Nanobody designs against a ribonuclease P protein component

The target was the ribonuclease P protein component from Mogibacterium: MLRKSTLRKQQDFKLAYNKGESKVSRFMVVIYRKNNLPYSRIAYVSSKKVGNSVKRNRSRRLMKESYRLLNRRIRNGYDVVFIARNSINGHKCDEVRRSMYGVLRAANLLDSKGL

The starting nanobody, numbered sequentially along its chain, was: QVQLQESGGGLVQAGGSLRLSCAASERNFIILPMGWFRQGPGKEREFAAAIMWQIGITYYADSVKGRFTISRDNDKNTVYLQMNSLKPDDTAVYYCAARGVGKKGSVAKATGYSYWGQGTQVTVSS

Computed backbone of the complex, before any changes:
Amino acid sequence: MLRKSTLRKQQDFKLAYNKGESKVSRFMVVIYRKNNLPYSRIAYVSSKKVGNSVKRNRSRRLMKESYRLLNRRIRNGYDVVFIARNSINGHKCDEVRRSMYGVLRAANLLDSKGL
Amino acid sequence: QVQLQESGGGLVQAGGSLRLSCAASERNFIILPMGWFRQGPGKEREFAAAIMWQIGITYYADSVKGRFTISRDNDKNTVYLQMNSLKPDDTAVYYCAARGVGKKGSVAKATGYSYWGQGTQVTVSS
């Protein structure tokens, strides 16, 4: 059974990239768009700009773990795509997590429950 | 801050081909959409093509689909527009554009782009 909180359909990706807003931090870009659902959907993307498949897989894993360890969640109602930057190579989860918090704060995507 | 420089414009006969280039000044910029717009004589500026640089997803105006191909060279921070089967109606100044951080809206709308090149003239003779 697929998780509702995962952004999966190619059409939804293309819509987020076409019409979404973006913010940039040291290790990642976040692209986001309202989705009109009662929950948010998240994807983690890495491209050839990051490197080979090992580096790309590591970058996605770092971003997933970073989100798991945040003390705040993404507000409901957004499709959100995290895109790794090549600067992520050689860095550890704590650094990546701080970068993720910063980009989500800049995007006003953090929920209020962590206050 | 990104500076964009187009090249490759010129005069070509109908049915011919040209390849435009757009070089971005920053080596590590290239996270956000880049696109090509054009403005013909007496016409409004219109969308031609865009690419999501990092991931390679492309978008085209209906008027150029099948004739134009947008591509990128990640190592050179350069976007290309290959224009085939050119028609006199393709005569225009072609502008390279890049979306800035914090912009939103369609990649096909000029208002979604913060950085613009100077333009390069393409003239298609009949």
């Amino acid at each position: 059974m697929l998780r509702k909180s995962t952004l999966r359909k190619q059409q939804d990706f293309k819509l987020a990239y076409n019409k979404g807003e973006s913010k940039v931090s040291r290790f990642m870009v976040v692209i986001y768009r309202k989705n009109n659902l009662p929950y948010s959907r998240i994807a983690y993307v890495s491209s050839k700009k990051v490197g080979n498949s090992v580096k790309r897989n590591r970058s996605r894993r770092l971003m997933k773990e970073s989100y798991r360890l945040l003390n705040r969640r993404i507000r409901n109602g957004y499709d959100v795509v995290f895109i790794a930057r090549n600067s992520i190579n050689g860095h550890k989860c704590d650094e990546v997590r701080r970068s993720m918090y910063g980009v989500l704060r800049a995007a006003n995507l953090l929920d209020s429950k962590g206050l | 801050q990104v500076q964009l420089q187009e090249s490759g414009g010129g005069l070509v006969q109908a049915g011919g081909s040209l390849r435009l280039s757009c070089a971005a000044s920053e080596r590590n910029f290239i996270i956000l959409p880049m696109g090509w717009f054009r403005q013909g004589p007496g016409k409004e500026r219109e969308f031609a093509a865009a690419i999501m640089w990092q991931i390679g997803i492309t978008y085209y105006a209906d008027s150029v689909k099948g004739r134009f191909t947008i591509s990128r060279d990640n190592d050179k921070n350069t976007v290309y527009l290959q224009m085939n089967s050119l028609k006199p109606d393709d005569t225009a100044v072609y502008y390279c554009a890049a979306r800035g951080v914090g912009k939103k809206g369609s990649v096909a709308k000029a208002t979604g782009y913060s950085y613009w090149g100077q333009g390069t003239q393409v003239t298609v003779s009949s």

All structures and binding effects here, however reasonable they look, were computed rather than measured.

Design 1. A108G, in CDR3, was predicted to stabilize the complex greatly. The starting nanobody could not be placed on the target with confidence, and the new glycine made no lasting contact, so contacts did not explain the gain. Glycine may have let the loop bend more favorably. This design became the parent sequence.

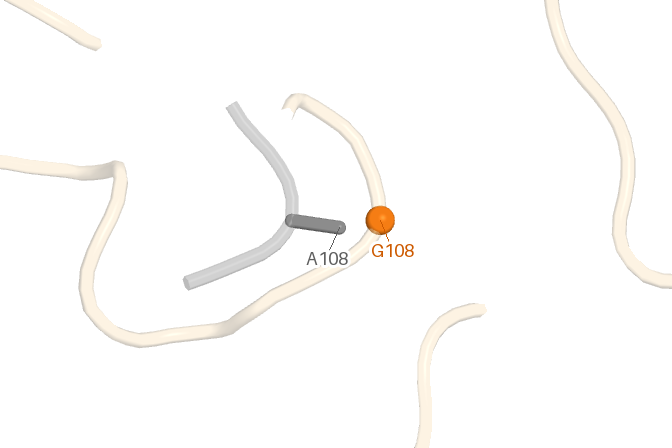
A108G, with no target residue near enough to draw; close-ups show the old side chain in gray, the new in orange and target residues in blue. Each close-up shows one of several predicted models, with close polar atoms joined by dashes; the text counts only contacts that most of the models share.

Design 2. Y59K, in CDR2, was predicted to be very damaging. The tyrosine had rested against target K14 and hydrogen-bonded to its backbone; with lysine, no reliable binding position emerged. Losing the ring and hydroxyl probably mattered, and a positive charge beside K14 may have added repulsion.

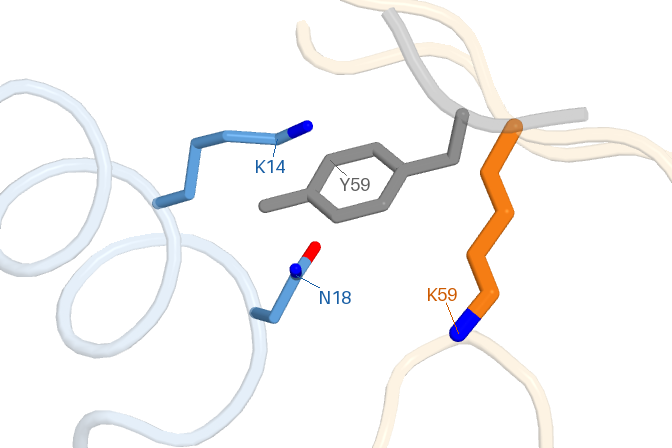
Y59K with target K14 and N18.

Design 3. The CDR3 swap S106R was predicted to be tolerated, with little change either way. Serine had hydrogen-bonded to target N18, whereas arginine lay against target K19, bringing like charges together. Binder R99 also lost its bond to the N18 backbone. The new packing may have offset these costs. The parent sequence stayed unchanged.

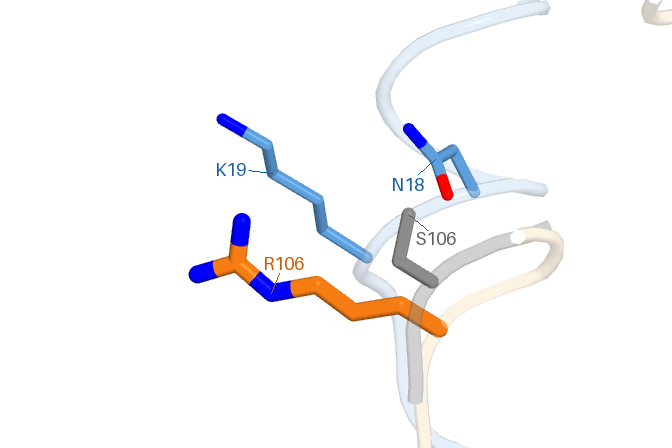
S106R with target N18 and K19.

Design 4. With W53D in CDR2, the nanobody was expected to be a weaker binder. Tryptophan had only grazed target K49, and aspartate found no stable partner despite its opposite charge. Binder I30 lost its packing on target V29 and R85, as did binder L32 on target I31, suggesting that the large ring had supported CDR1.

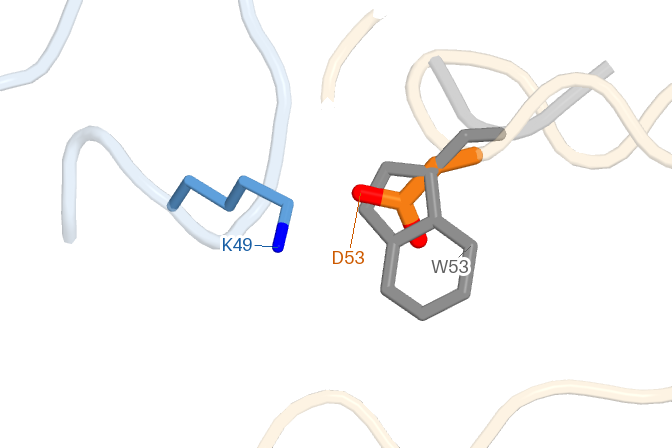
W53D with target K49.

Design 5. M52A, also in CDR2, was predicted to be highly advantageous. Alanine kept methionine's contact with target Y17, and that tyrosine gained packing from binder P33 and a hydrogen bond from binder Q54. In CDR3, S106 traded its bond to target N18 for packing on K19, and K104 left target E21. The smaller side chain probably let the loops close around Y17. The parent sequence now carried A108G and M52A.

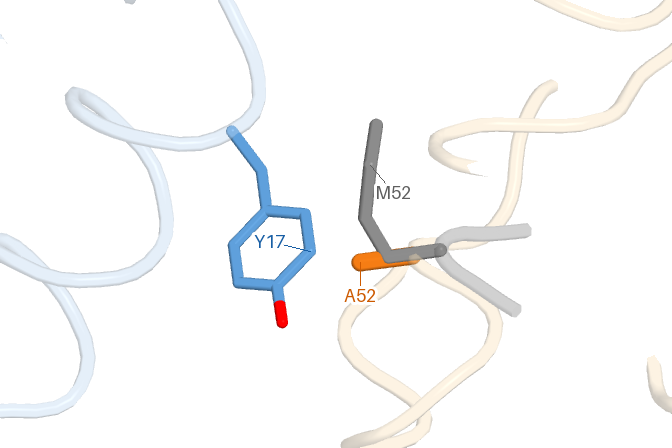
M52A with target Y17.

Design 6. V101W, in CDR3, was predicted to destabilize the complex severely. Valine had nestled against target strand residues S22, K23, V24 and V29; tryptophan retained only V24 and V29. Binder L32 and G102 made new contacts with S22, and K104 with target E21, but Q54 lost its bond to target Y17. The site appeared to suit a compact side chain.

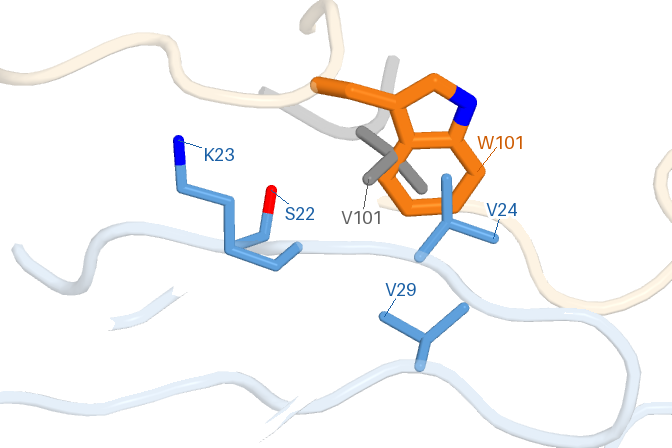
V101W with target S22, K23, V24 and V29.

Design 7. The CDR2 swap Y59I was predicted to be very harmful. Isoleucine kept tyrosine's packing on target N18 but lost both the packing and the backbone hydrogen bond at K14. The nanobody shifted, bringing its W53 onto target Y17 while its I30, L32 and P33 lost contacts. Since this uncharged replacement fared badly too, the tyrosine itself seemed important.

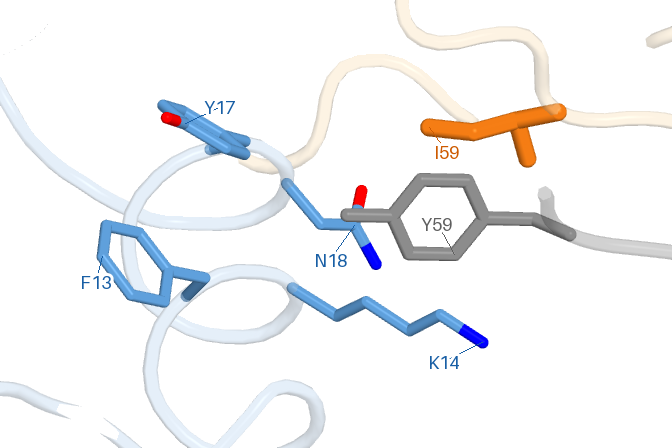
Y59I with target F13, K14, Y17 and N18.

Design 8. V107H, in CDR3, was expected to give a much weaker binder. Histidine preserved valine's packing and backbone hydrogen bond with target N18, and even added a hydrogen bond to it. Binder K104 reached target E21, but P33 came away from target Y17. The polar ring may have fitted poorly here, whatever the extra bond contributed.

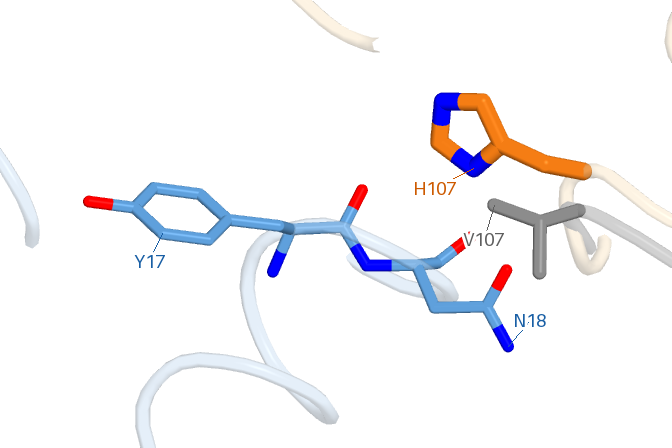
V107H with target Y17 and N18.

Design 9. Adding a hydroxyl in CDR1, with F29Y, was predicted to be harmful. Either ring only brushed target K49, so the cost seemed indirect. Binder I31 and L32 gained packing on the target's strands, but I30 lost target R85, V101 lost target V29, and Q54 no longer bonded to target Y17.

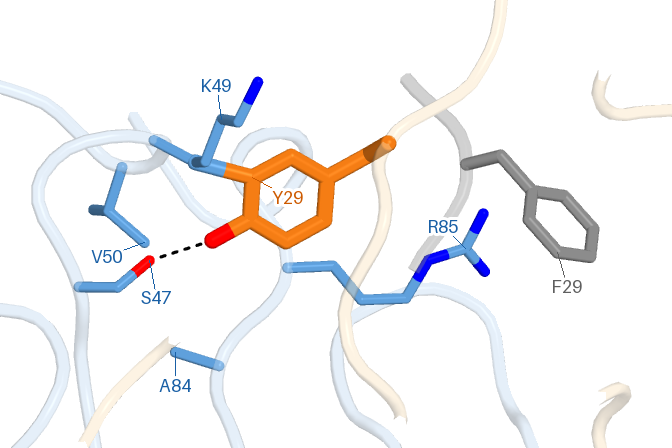
F29Y with target S47, K49, V50, A84 and R85.

Design 10. For Q54F, in CDR2, the prediction was a strongly destabilized complex. Glutamine had hydrogen-bonded to target Y17 while fitting against V45, S47 and I83. Phenylalanine, unable to form that bond, kept only I83. Binder I30, P33 and I55 also lost contacts, though K104 and S106 gained some. A slender side chain with a polar tip apparently suited this partly hydrophobic site better.

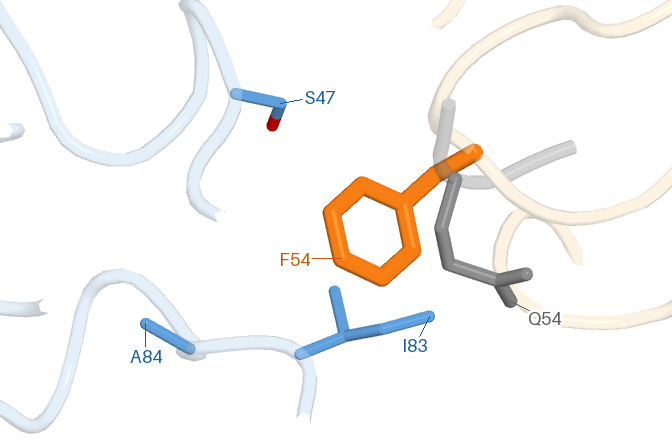
Q54F with target S47, I83 and A84, the old binder overlaid on the new pose.

Design 11. G102V, in CDR3, was predicted to be highly damaging. The glycine backbone had hydrogen-bonded to target S22. Valine merely skimmed G20, E21 and S22, and neighboring binder V101 lost its hold on target V29. A branched side chain probably kept the loop from lying close to the strand.

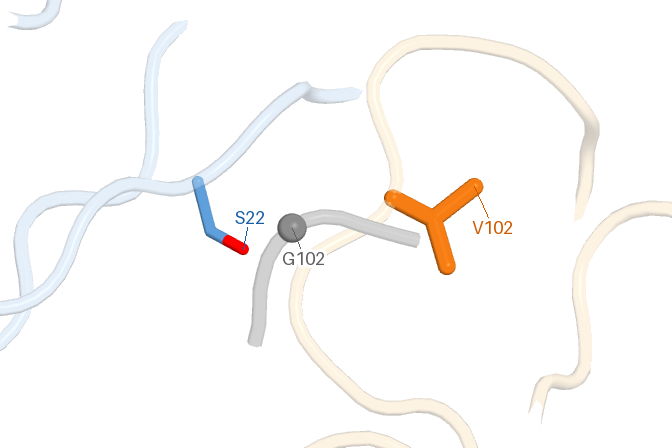
G102V with target S22.

Design 12. A weaker binder was expected from the CDR1 swap I30M. Isoleucine had packed against target V29 and R85, while methionine made only glancing contact with K49. Binder I31 and L32 gained packing, but Q54 and R99 lost their bonds to target Y17, and I55 left target V45. Isoleucine's branched shape may have seated the loop better.

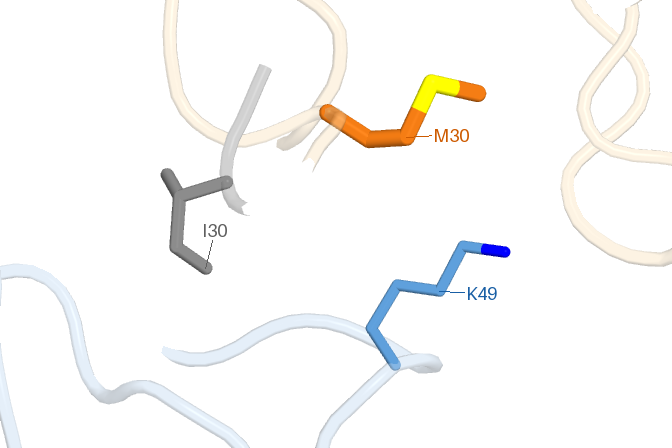
I30M with target K49, the old binder overlaid on the new pose.

Design 13. V107I, in CDR3, was predicted to be harmless, though no real improvement. Isoleucine reproduced valine's packing and backbone bond with target N18. Binder L32 gained target Y17 and K104 gained E21, while Y59 lost its packing on N18. Set beside histidine, this suggested a preference for branched aliphatic residues. The parent sequence kept valine.

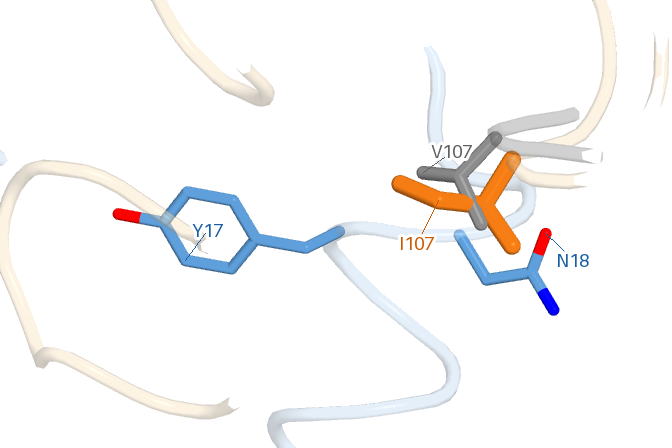
V107I with target Y17 and N18.

Design 14. S106H, next door, was predicted to destabilize the complex. Histidine packed on target K19 as serine had, and added a backbone-to-backbone hydrogen bond with N18. These contacts did not account for the setback, and size alone seemed an unlikely cause, since arginine had been tolerated in an earlier parent sequence.

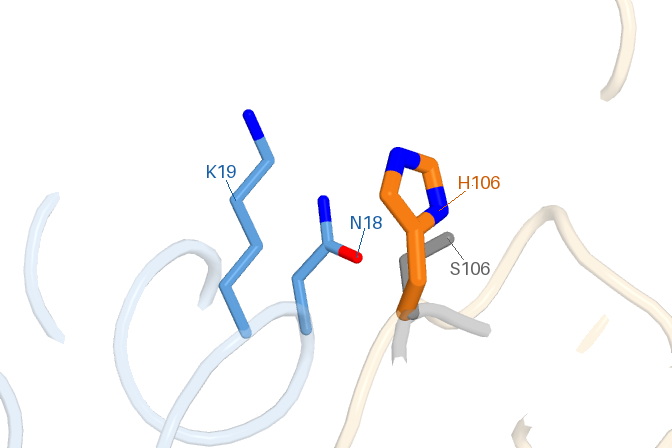
S106H with target N18 and K19.

Design 15. L32H, in CDR1, was expected to make a far weaker binder. Both side chains packed on target I31. However, binder P33 and Q54 lost their contacts with target Y17, and V101 left target S22, although K104 gained E21. A polar ring on this hydrophobic strand surface may have unsettled the surrounding loops.

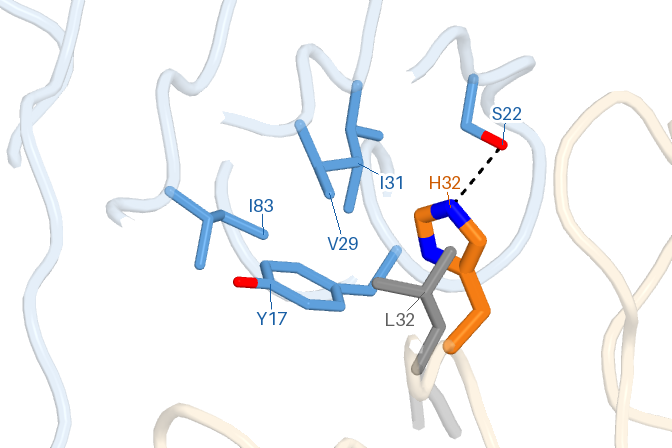
L32H with target Y17, S22, V29, I31 and I83.

Design 16. The CDR1 swap P33V was predicted to be helpful. Proline had packed on target Y17, which valine only lightly touched. Binder K104 gained contact with target E21, and binder N77 lost a hydrogen bond to target K49. These changes did not clearly explain the gain, though removing proline's backbone constraint may have let CDR1 relax. The swap was kept.

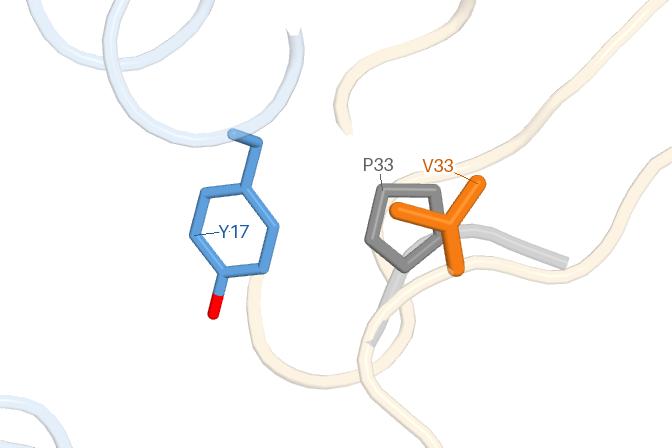
P33V with target Y17.

The best design overall combined A108G, M52A and P33V. It was expected to be a much stronger binder than the starting nanobody, and its interface was modelled with confidence. Its sequence was: QVQLQESGGGLVQAGGSLRLSCAASERNFIILVMGWFRQGPGKEREFAAAIAWQIGITYYADSVKGRFTISRDNDKNTVYLQMNSLKPDDTAVYYCAARGVGKKGSVGKATGYSYWGQGTQVTVSS

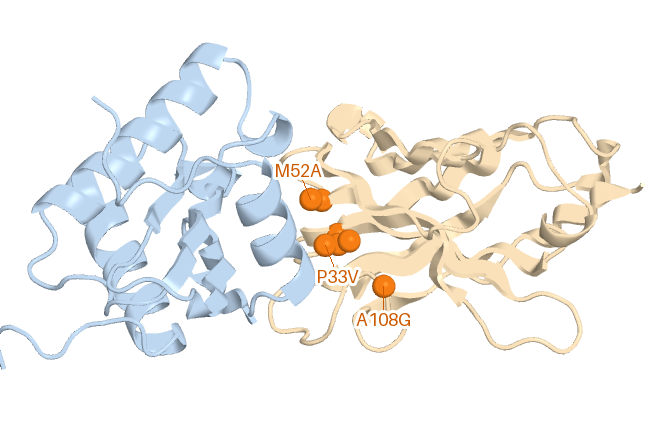
The final complex, with the target in pale blue, the binder in pale orange and side chains differing from the start as orange spheres.

So what did this target want? Along its helix, the predictions favored surrounding Y17 with a small binder A52, a hydrogen-bonding Q54 and a hydrophobic I55. Binder Y59 supplied a ring and hydroxyl at target K14, supported by I57 and the T58 backbone. Binder R99 bonded to the backbone of target Y17 and N18, while position 107 met N18 best with valine or isoleucine.

On the target's strands, the predictions favored aliphatic side chains: binder I30 on V29 and nearby R85, binder L32 on I31, and a compact binder V101 across S22, K23, V24 and V29. Binder G102 let the backbone reach target S22, and K104 formed a salt bridge with target E21. Glycine at binder position 108 and valine at 33 were preferred despite little direct contact.

The predictions argued against bulk at binder positions 52, 101 and 102, against histidine at 32, 106 and 107, and against the replacements tried for I30, Q54 and Y59. Even binder F29 and W53, at the fringe of the interface, were better left alone, and an extra hydrogen bond was no guarantee of a better predicted complex.